Scientist: The target is the viral A-type inclusion protein from Sinomicrobium: MRYLRLSTLWFTICIALTACNDKPSPETKEYNKLFDEVIAVHDEVMPEMGKLNTLAEALKKQNDTTRNYQGILDSLQLSHKAMMDWMKDFSEKFPYGEFDPKNSEPEELQAKIEILKEEKTEVYEMRDLMQESIAKAEKQLDLR

The starting antibody Fv, with VH and VL each numbered sequentially, is: VH: EVQLQQSGTVLARPGASVKMSCEASGYTFTRYWMHWVKQRPGQGLEWIGAIKLDNGATSYIQKFKGKAKLTAVTSTTSVYMELSSLTNEDSAVYYCTLSILGLGIDYWGQGTLVTVSA VL: EIVLTQSPVTLSVTPGDSVSLSCRASRDISGLIHWFQQTSHESPRLLIKYANILESGIPSRFSGSGSGTDFTLSINSVETEDFGMYFCQQDLELPLTFGGGTKLEIK

Predicted complex (target, then binder):
Amino acid sequence: MRYLRLSTLWFTICIALTACNDKPSPETKEYNKLFDEVIAVHDEVMPEMGKLNTLAEALKKQNDTTRNYQGILDSLQLSHKAMMDWMKDFSEKFPYGEFDPKNSEPEELQAKIEILKEEKTEVYEMRDLMQESIAKAEKQLDLR
Amino acid sequence: EVQLQQSGTVLARPGASVKMSCEASGYTFTRYWMHWVKQRPGQGLEWIGAIKLDNGATSYIQKFKGKAKLTAVTSTTSVYMELSSLTNEDSAVYYCTLSILGLGIDYWGQGTLVTVSA
Amino acid sequence: EIVLTQSPVTLSVTPGDSVSLSCRASRDISGLIHWFQQTSHESPRLLIKYANILESGIPSRFSGSGSGTDFTLSINSVETEDFGMYFCQQDLELPLTFGGGTKLEIK
């Protein structure tokens, strides 16, 4: 009889602790929102990677010697490098499965949030560079 | 640590259907692609299709349209693949996989062996 | 669909040799190529992302190079645990495609 009461109390304590651990903090929600936004920006422009090389080859075939033509070629190459560099940097800072915001120390979670704010700025800058270089190349090639 | 846990070995008869599962642990984001890859004994890797966890979007290679059906549980990182009208050609290991950035595969499940025999 | 052609199909070497494995794409894939190792009956594991980025925990004897349509996985001083299958995968578009694989085997 008395042993059964102790077992019941133990089960109750375990259930309560588990339930408390499942609630997302405001900081966990912020982390997830920033992470999702950074990935969404990357996914928006990743399909354009093939265009960078296609447009560069098309510009080379036009055999144009103007300074504007070379500047556009350089910007396409810079855009490709910017994407590859960003992916390397992000993968090193956020390796998959090595950090769980729900089960992390508060100071580590906050530090990761600050890094994600920087990554957000960088991924938008990379996107804008890529989109601008593509637009300039398409205009130079008079693509319809 | 991330693990993709797949359901166990399946022994099936020709003409049957099989439904196998894959659950991603240690990560809860649903923006990722989960892909299914077939490997027959002594052969290479064959992409079957994928499902994007955040919106349920699917894509299949033509060979597997109507053959494979991918579904996801919207509240978890669990996906399912159903293969229908099984033949000897369906005997293989089926891997589920996870992509974080773009479409590049980052993690592989342990595989589900399907054996189809009369 | 983008076809990846790997060569050689089989490569027989002695531990300590340095080797290069080739993957050729049917069109420019903008460096969006990944390399996997599959030893024994285990699942493939990621070695190299985006042509030349070494995955965390992978020995530095592995490296990747190439651009456009031609990509190479290099192993400096092959070790006994390196024998197995090597696959490339393109990340540019669906459907995802893999090379046919290169078997690295002991001579």
């Amino acid at each position: 009889m008395r042993y059964l009461r102790l077992s019941t109390l133990w089960f109750t304590i375990c259930i309560a602790l588990t339930a408390c651990n499942d609630k997302p903090s405001p900081e966990t929600k912020e982390y997830n929102k920033l992470f999702d936004e950074v990935i969404a920006v990357h996914d928006e422009v990743m399909p354009e990677m093939g265009k960078l090389n296609t447009l560069a080859e098309a510009l080379k075939k036009q055999n144009d010697t103007t300074r504007n033509y070379q500047g556009i070629l350089d910007s396409l190459q810079l855009s490709h490098k910017a994407m590859m560099d960003w992916m390397k940097d992000f993968s090193e800072k956020f390796p998959y499965g090595e950090f769980d915001p729900k089960n992390s120390e508060p100071e580590e979670l906050q530090a990761k949030i600050e890094i994600l704010k920087e990554e957000k700025t960088e991924v938008y800058e990379m996107r804008d560079l890529m989109q601008e270089s593509i637009a300039k190349a398409e205009k130079q090639l008079d693509l319809r | 640590e991330v693990q993709l846990q797949q359901s166990g070995t399946v022994l099936a008869r020709p003409g049957a259907s099989v439904k196998m599962s894959c659950e991603a642990s240690g990560y809860t984001f649903t923006r990722y692609w989960m892909h299914w890859v077939k490997q027959r004994p002594g052969q290479g890797l064959e992409w079957i299709g994928a499902i994007k966890l955040d919106n349920g979007a699917t894509s299949y290679i033509q060979k597997f349209k109507g053959k494979a059906k991918l579904t996801a549980v919207t509240s978890t990182t669990s996906v399912y693949m159903e293969l229908s009208s099984l033949t000897n050609e369906d005997s293989a290991v089926y891997y589920c996989t996870l992509s974080i950035l773009g479409l590049g595969i980052d993690y592989w499940g342990q595989g589900t062996l399907v054996t189809v025999s009369a | 669909e983008i076809v990846l052609t790997q060569s050689p199909v089989t490569l027989s070497v002695t531990p300590g040799d340095s080797v290069s494995l080739s993957c050729r794409a049917s069109r420019d894939i903008s460096g969006l190529i990944h390399w996997f190792q599959q030893t024994s009956h285990e699942s493939p594991r990621l070695l190299i992302k985006y042509a030349n980025i070494l995955e965390s925990g992978i020995p530095s004897r592995f490296s990747g190079s190439g651009s456009g349509t031609d990509f190479t996985l290099s192993i400096n001083s092959v070790e006994t645990e390196d024998f197995g299958m090597y696959f490339c995968q393109q990340d540019l578009e669906l459907p995802l495609t893999f090379g046919g694989g290169t078997k690295l085997e002991i001579k």

Colleague: All structures and binding outcomes here are computed, so experiments could tell a different story.

Scientist: What happens with S to F at position 30 of VL?

Colleague: That variant is predicted to bind more weakly than our reference, the starting design. S30, in CDR-L1, rests against the target's H80 and makes a backbone hydrogen bond to it. With phenylalanine, the model cannot place the antibody reliably. A rigid ring may fit poorly here.

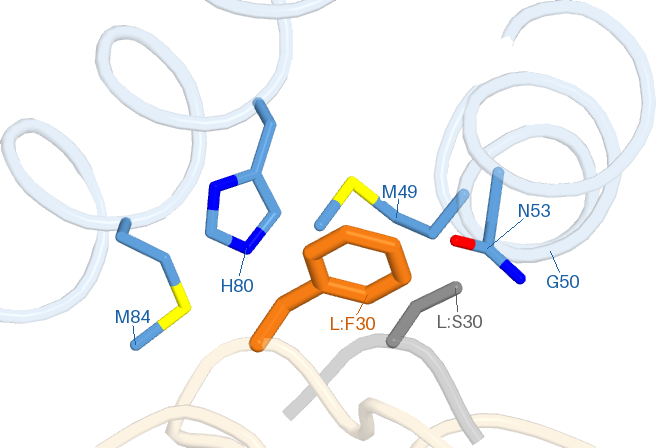
VL S to F at position 30 near target M49, N53 and H80, with the old side chain gray, the new one orange and target residues blue. In every panel, a dashed line is a polar contact in that particular model; only those that persist from model to model count as bonds in the text.

Scientist: And L to F at position 101 of VH?

Colleague: Computed binding goes down. This CDR-H3 leucine nestles among the target's H42, W86, M87 and F90, a largely hydrophobic patch. Phenylalanine is hydrophobic too, but leaves the binding arrangement uncertain, which suggests that shape matters as well.

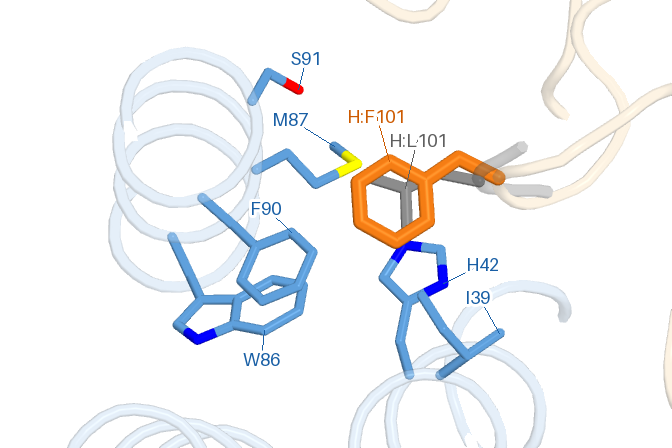
VH L to F at position 101, with target H42, W86, M87 and F90.

Scientist: Next door, what about G to P at position 102 of VH?

Colleague: The modelled interaction gets weaker. G102 only grazes the target's H42 and D43, and the proline variant has no dependable placement. Proline restricts the backbone and removes its amide hydrogen, which this loop may not tolerate.

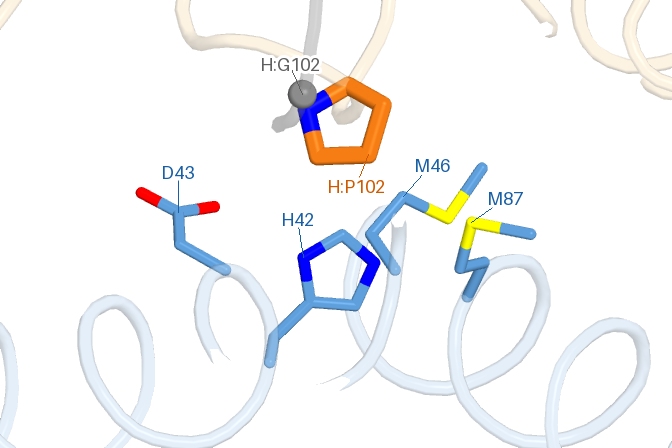
VH G to P at position 102, with target H42, D43, M46 and M87.

Scientist: How does I to F at position 100 of VH fare?

Colleague: Computed binding stays about the same. Both side chains lie against the target's Y96, so the ring appears to add nothing useful. The reference keeps isoleucine.

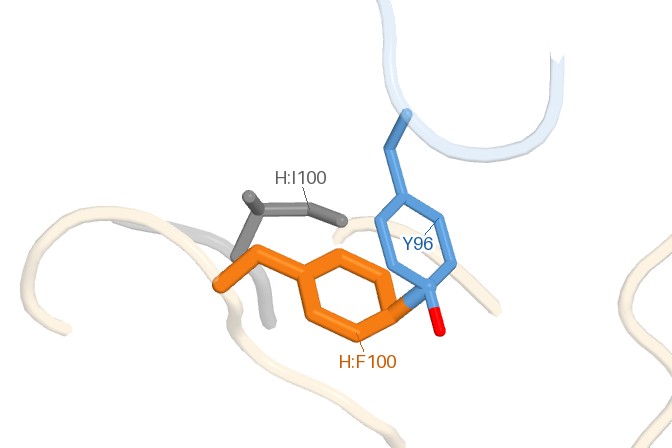
VH I to F at position 100, beside target Y96.

Scientist: Suppose we combine Y to F at position 32 and I to V at position 100 of VH with D to Q at position 28 of VL.

Colleague: The modelled interaction is essentially unchanged. VH residue 32 goes from brushing the target's F35 to leaning on Y96, and VH V100 keeps isoleucine's contact with Y96. VL Q28 stays against the target's N53 and adds a hydrogen bond to it, as does VL S30. These extra contacts bring no net benefit, and none of the substitutions is kept.

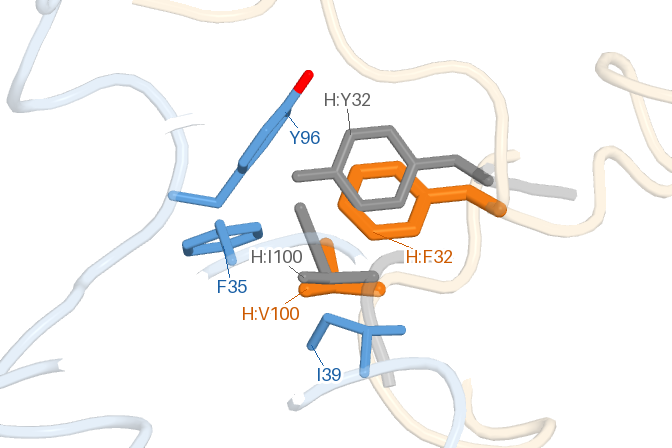
VH I to V at position 100 and Y to F at position 32, with target F35, I39 and Y96.

Scientist: What about R to Y at position 31 and Y to Q at position 32 of VH, plus L to S at position 92 of VL?

Colleague: Together they are predicted to weaken binding greatly. In the reference, VH R31 lies against the target's D36 and A40, VH Y32 skims F35, and VL L92 covers G50. The variant cannot be positioned with any certainty. Losing nonpolar surface could contribute, but no single substitution can be blamed.

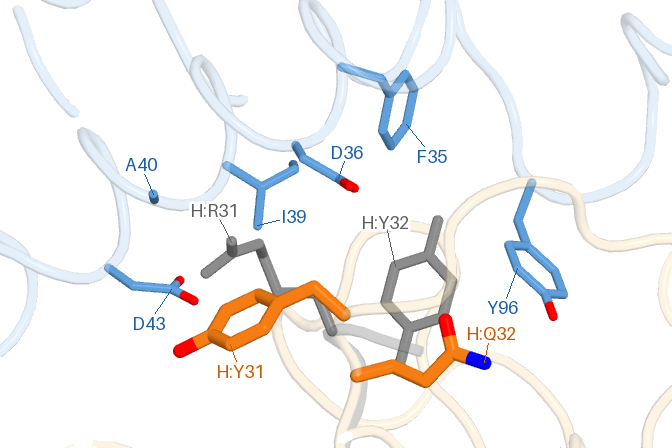
VH R to Y at position 31 and Y to Q at position 32, overlaid on the reference pose near target F35, D36 and A40.

Scientist: And L to Y at position 32 of VL?

Colleague: Computed binding drops sharply. This CDR-L1 leucine sits against the target's M46, M49 and M87, and with tyrosine no clear binding arrangement emerges. That methionine cluster probably suits a compact nonpolar side chain better than a large ring with a hydroxyl.

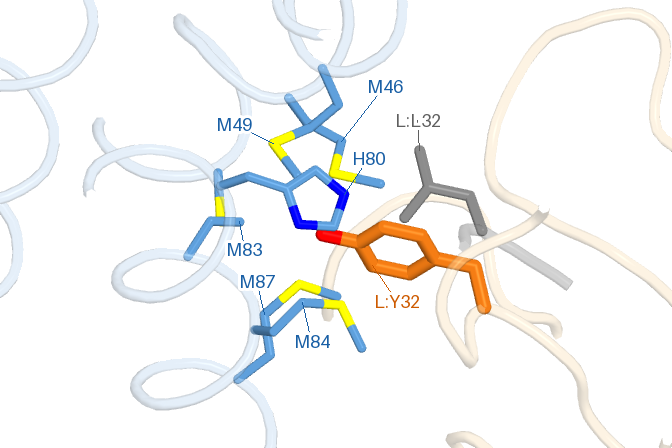
VL L to Y at position 32, with target M46, M49, M84 and M87.

Scientist: What if we take L to R at position 32 of VL, with R to E at position 31 and I to V at position 100 of VH?

Colleague: This variant is predicted to bind far more weakly. Its placement is too uncertain to read contacts from. Arginine would bring charge into the methionine cluster, and glutamate would put an acid near the target's D36. Either could hurt, though they are not separated here. Valine, replacing the isoleucine against the target's Y96, was tolerated in an earlier combination.

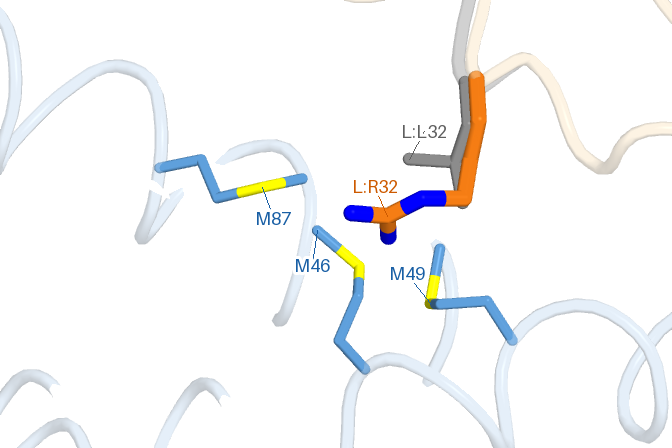
VL L to R at position 32, overlaid on the reference pose near target M46, M49 and M87.

Scientist: How about R to S at position 31 of VH, with I to V at position 29 and S to L at position 30 of VL?

Colleague: The modelled interaction gets much stronger, and this becomes the reference. VH S31 hydrogen-bonds to the target's D36 and touches I39, where arginine lay against D36 and A40. VL L30 keeps the backbone bond to the target's H80 while reaching M49 and N53, perhaps fitting where the more rigid phenylalanine does not. VL residue 29 has no consistent target contact before or after.

CDR-H3 contacts shift too. VH L101 trades its packing against the target's H42 and W86 for M46 and a backbone hydrogen bond to H42. VH L103 meets the target's M87, while VH I100 leaves Y96. All three substitutions carry forward, and the credit belongs to the set.

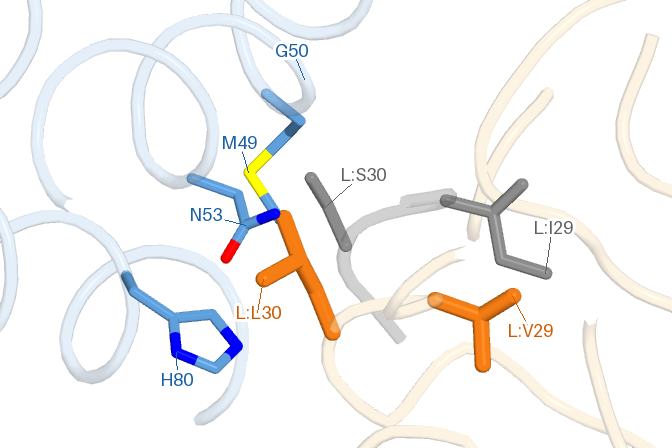
VL S to L at position 30 and I to V at position 29, with target M49, G50, N53 and H80.

Scientist: From there, what does I to E at position 53 of VL do?

Colleague: It is predicted to weaken binding substantially. Both versions of this CDR-L2 residue lie against the target's K88. Glutamate might seem a natural partner for lysine, but it also comes close to the target's E92, so repulsion between the acids is a likely cost.

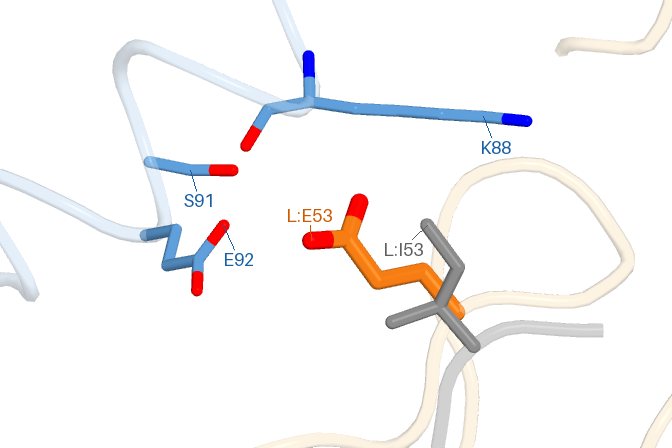
VL I to E at position 53, with target K88, S91 and E92.

Scientist: And T to S at position 30 of VH?

Colleague: Computed binding falls a long way. The CDR-H1 threonine has no persistent target contact, and serine just brushes the target's D36. Elsewhere, VH L101 loses its backbone hydrogen bond to the target's H42. The local contacts don't explain so large an effect from one methyl group.

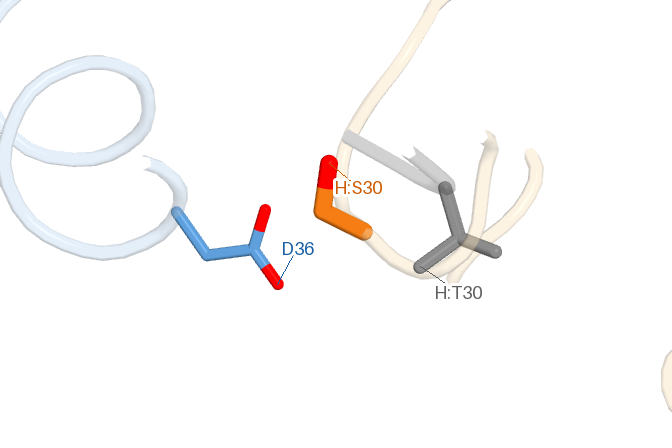
VH T to S at position 30, near target D36.

Scientist: What comes of S to G at position 99 of VH?

Colleague: That variant is predicted to bind more tightly and becomes the reference. Serine has no lasting target contact, and glycine only skims the target's Y96. Around it, though, VH I100, L103 and G104 gain backbone hydrogen bonds to Y96, while VH L98 loses contact with it. Removing the side chain plausibly lets CDR-H3 settle around that tyrosine.

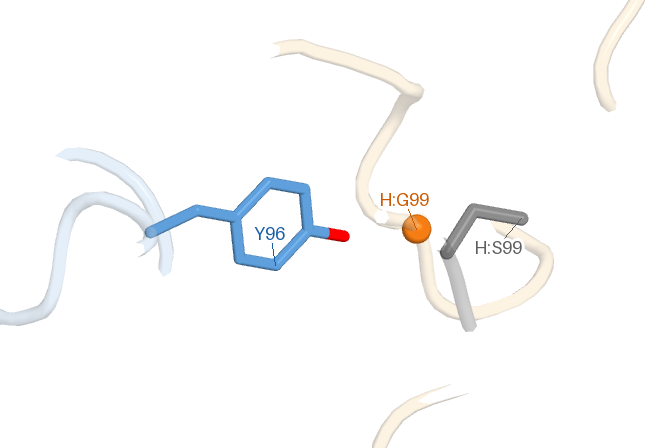
VH S to G at position 99, near target Y96.

Scientist: What about T to I at position 28 and G to S at position 102 of VH, with G to I at position 31 of VL?

Colleague: The modelled interaction gets much weaker. The original contacts are light: VH T28 with the target's K102, VH G102 with H42, M46 and M87, and VL G31 with M84. The variant finds no convincing placement. Adding side chains at the glycines may crowd the interface, but the individual effects are unknown.

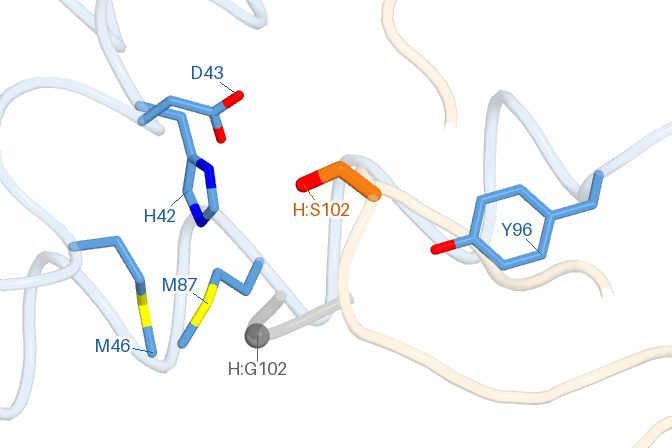
VH G to S at position 102, overlaid on the reference pose near target H42, D43, M46, M87 and Y96.

Scientist: And G to K at position 99 of VH?

Colleague: Computed binding goes down steeply. Glycine sits just within reach of the target's Y96, and with lysine the complex is poorly defined. A long, charged side chain may disrupt the loop shape that supports the backbone bonds to Y96.

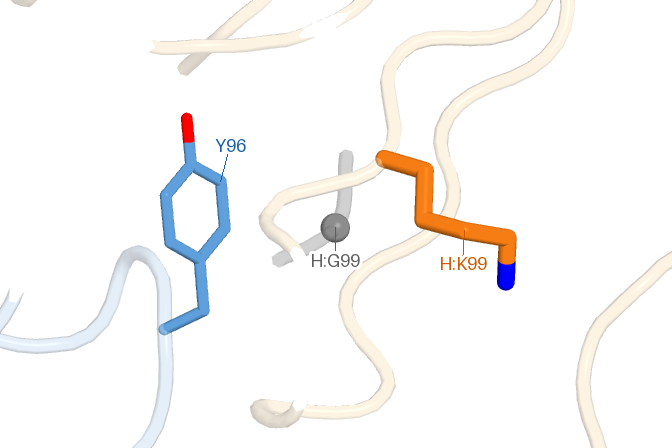
VH G to K at position 99, near target Y96.

Scientist: Which design comes out best overall?

Colleague: The one with VH S31 and G99 and VL V29 and L30. It has a confidently modelled interface and is predicted to bind far more tightly than the start: VH: EVQLQQSGTVLARPGASVKMSCEASGYTFTSYWMHWVKQRPGQGLEWIGAIKLDNGATSYIQKFKGKAKLTAVTSTTSVYMELSSLTNEDSAVYYCTLGILGLGIDYWGQGTLVTVSA VL: EIVLTQSPVTLSVTPGDSVSLSCRASRDVLGLIHWFQQTSHESPRLLIKYANILESGIPSRFSGSGSGTDFTLSINSVETEDFGMYFCQQDLELPLTFGGGTKLEIK

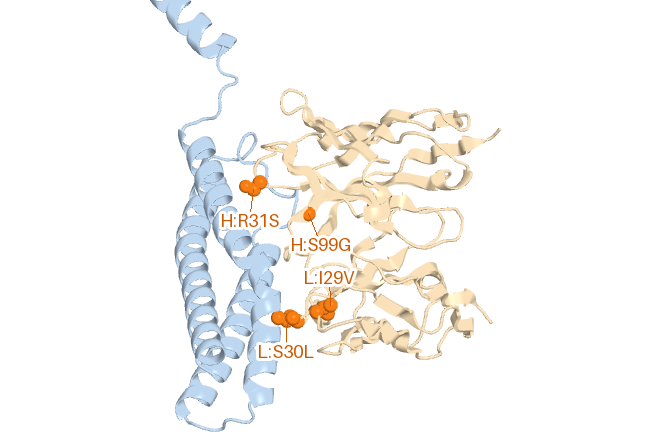
The final complex, with the target pale blue, the binder pale orange and side chains that differ from the start as orange spheres.

Scientist: So what does this target want from a binder?

Colleague: The predictions favor aliphatic side chains against its methionine-rich helical surface. In the final design, VL L30 and L92 meet the target's M49, VL L32 meets M84 and M87, VH L101 meets M46, and VH L103 meets M87 and F90. VL Y50 and I53 rest against the target's K88.

They also favor glycine at VH 99, with CDR-H3 backbone bonds to the target's loop residue Y96 and with VH Y32 and Y107 against it. Small hydroxyl side chains, VH T30 and S31, hydrogen-bond to the target's D36, though serine is a poor substitute at 30.

The predictions argue against aromatic replacements at VL 30, VL 32 and VH 101, glutamate at VL 53, lysine at VH 99, and replacing the glycine at VH 102.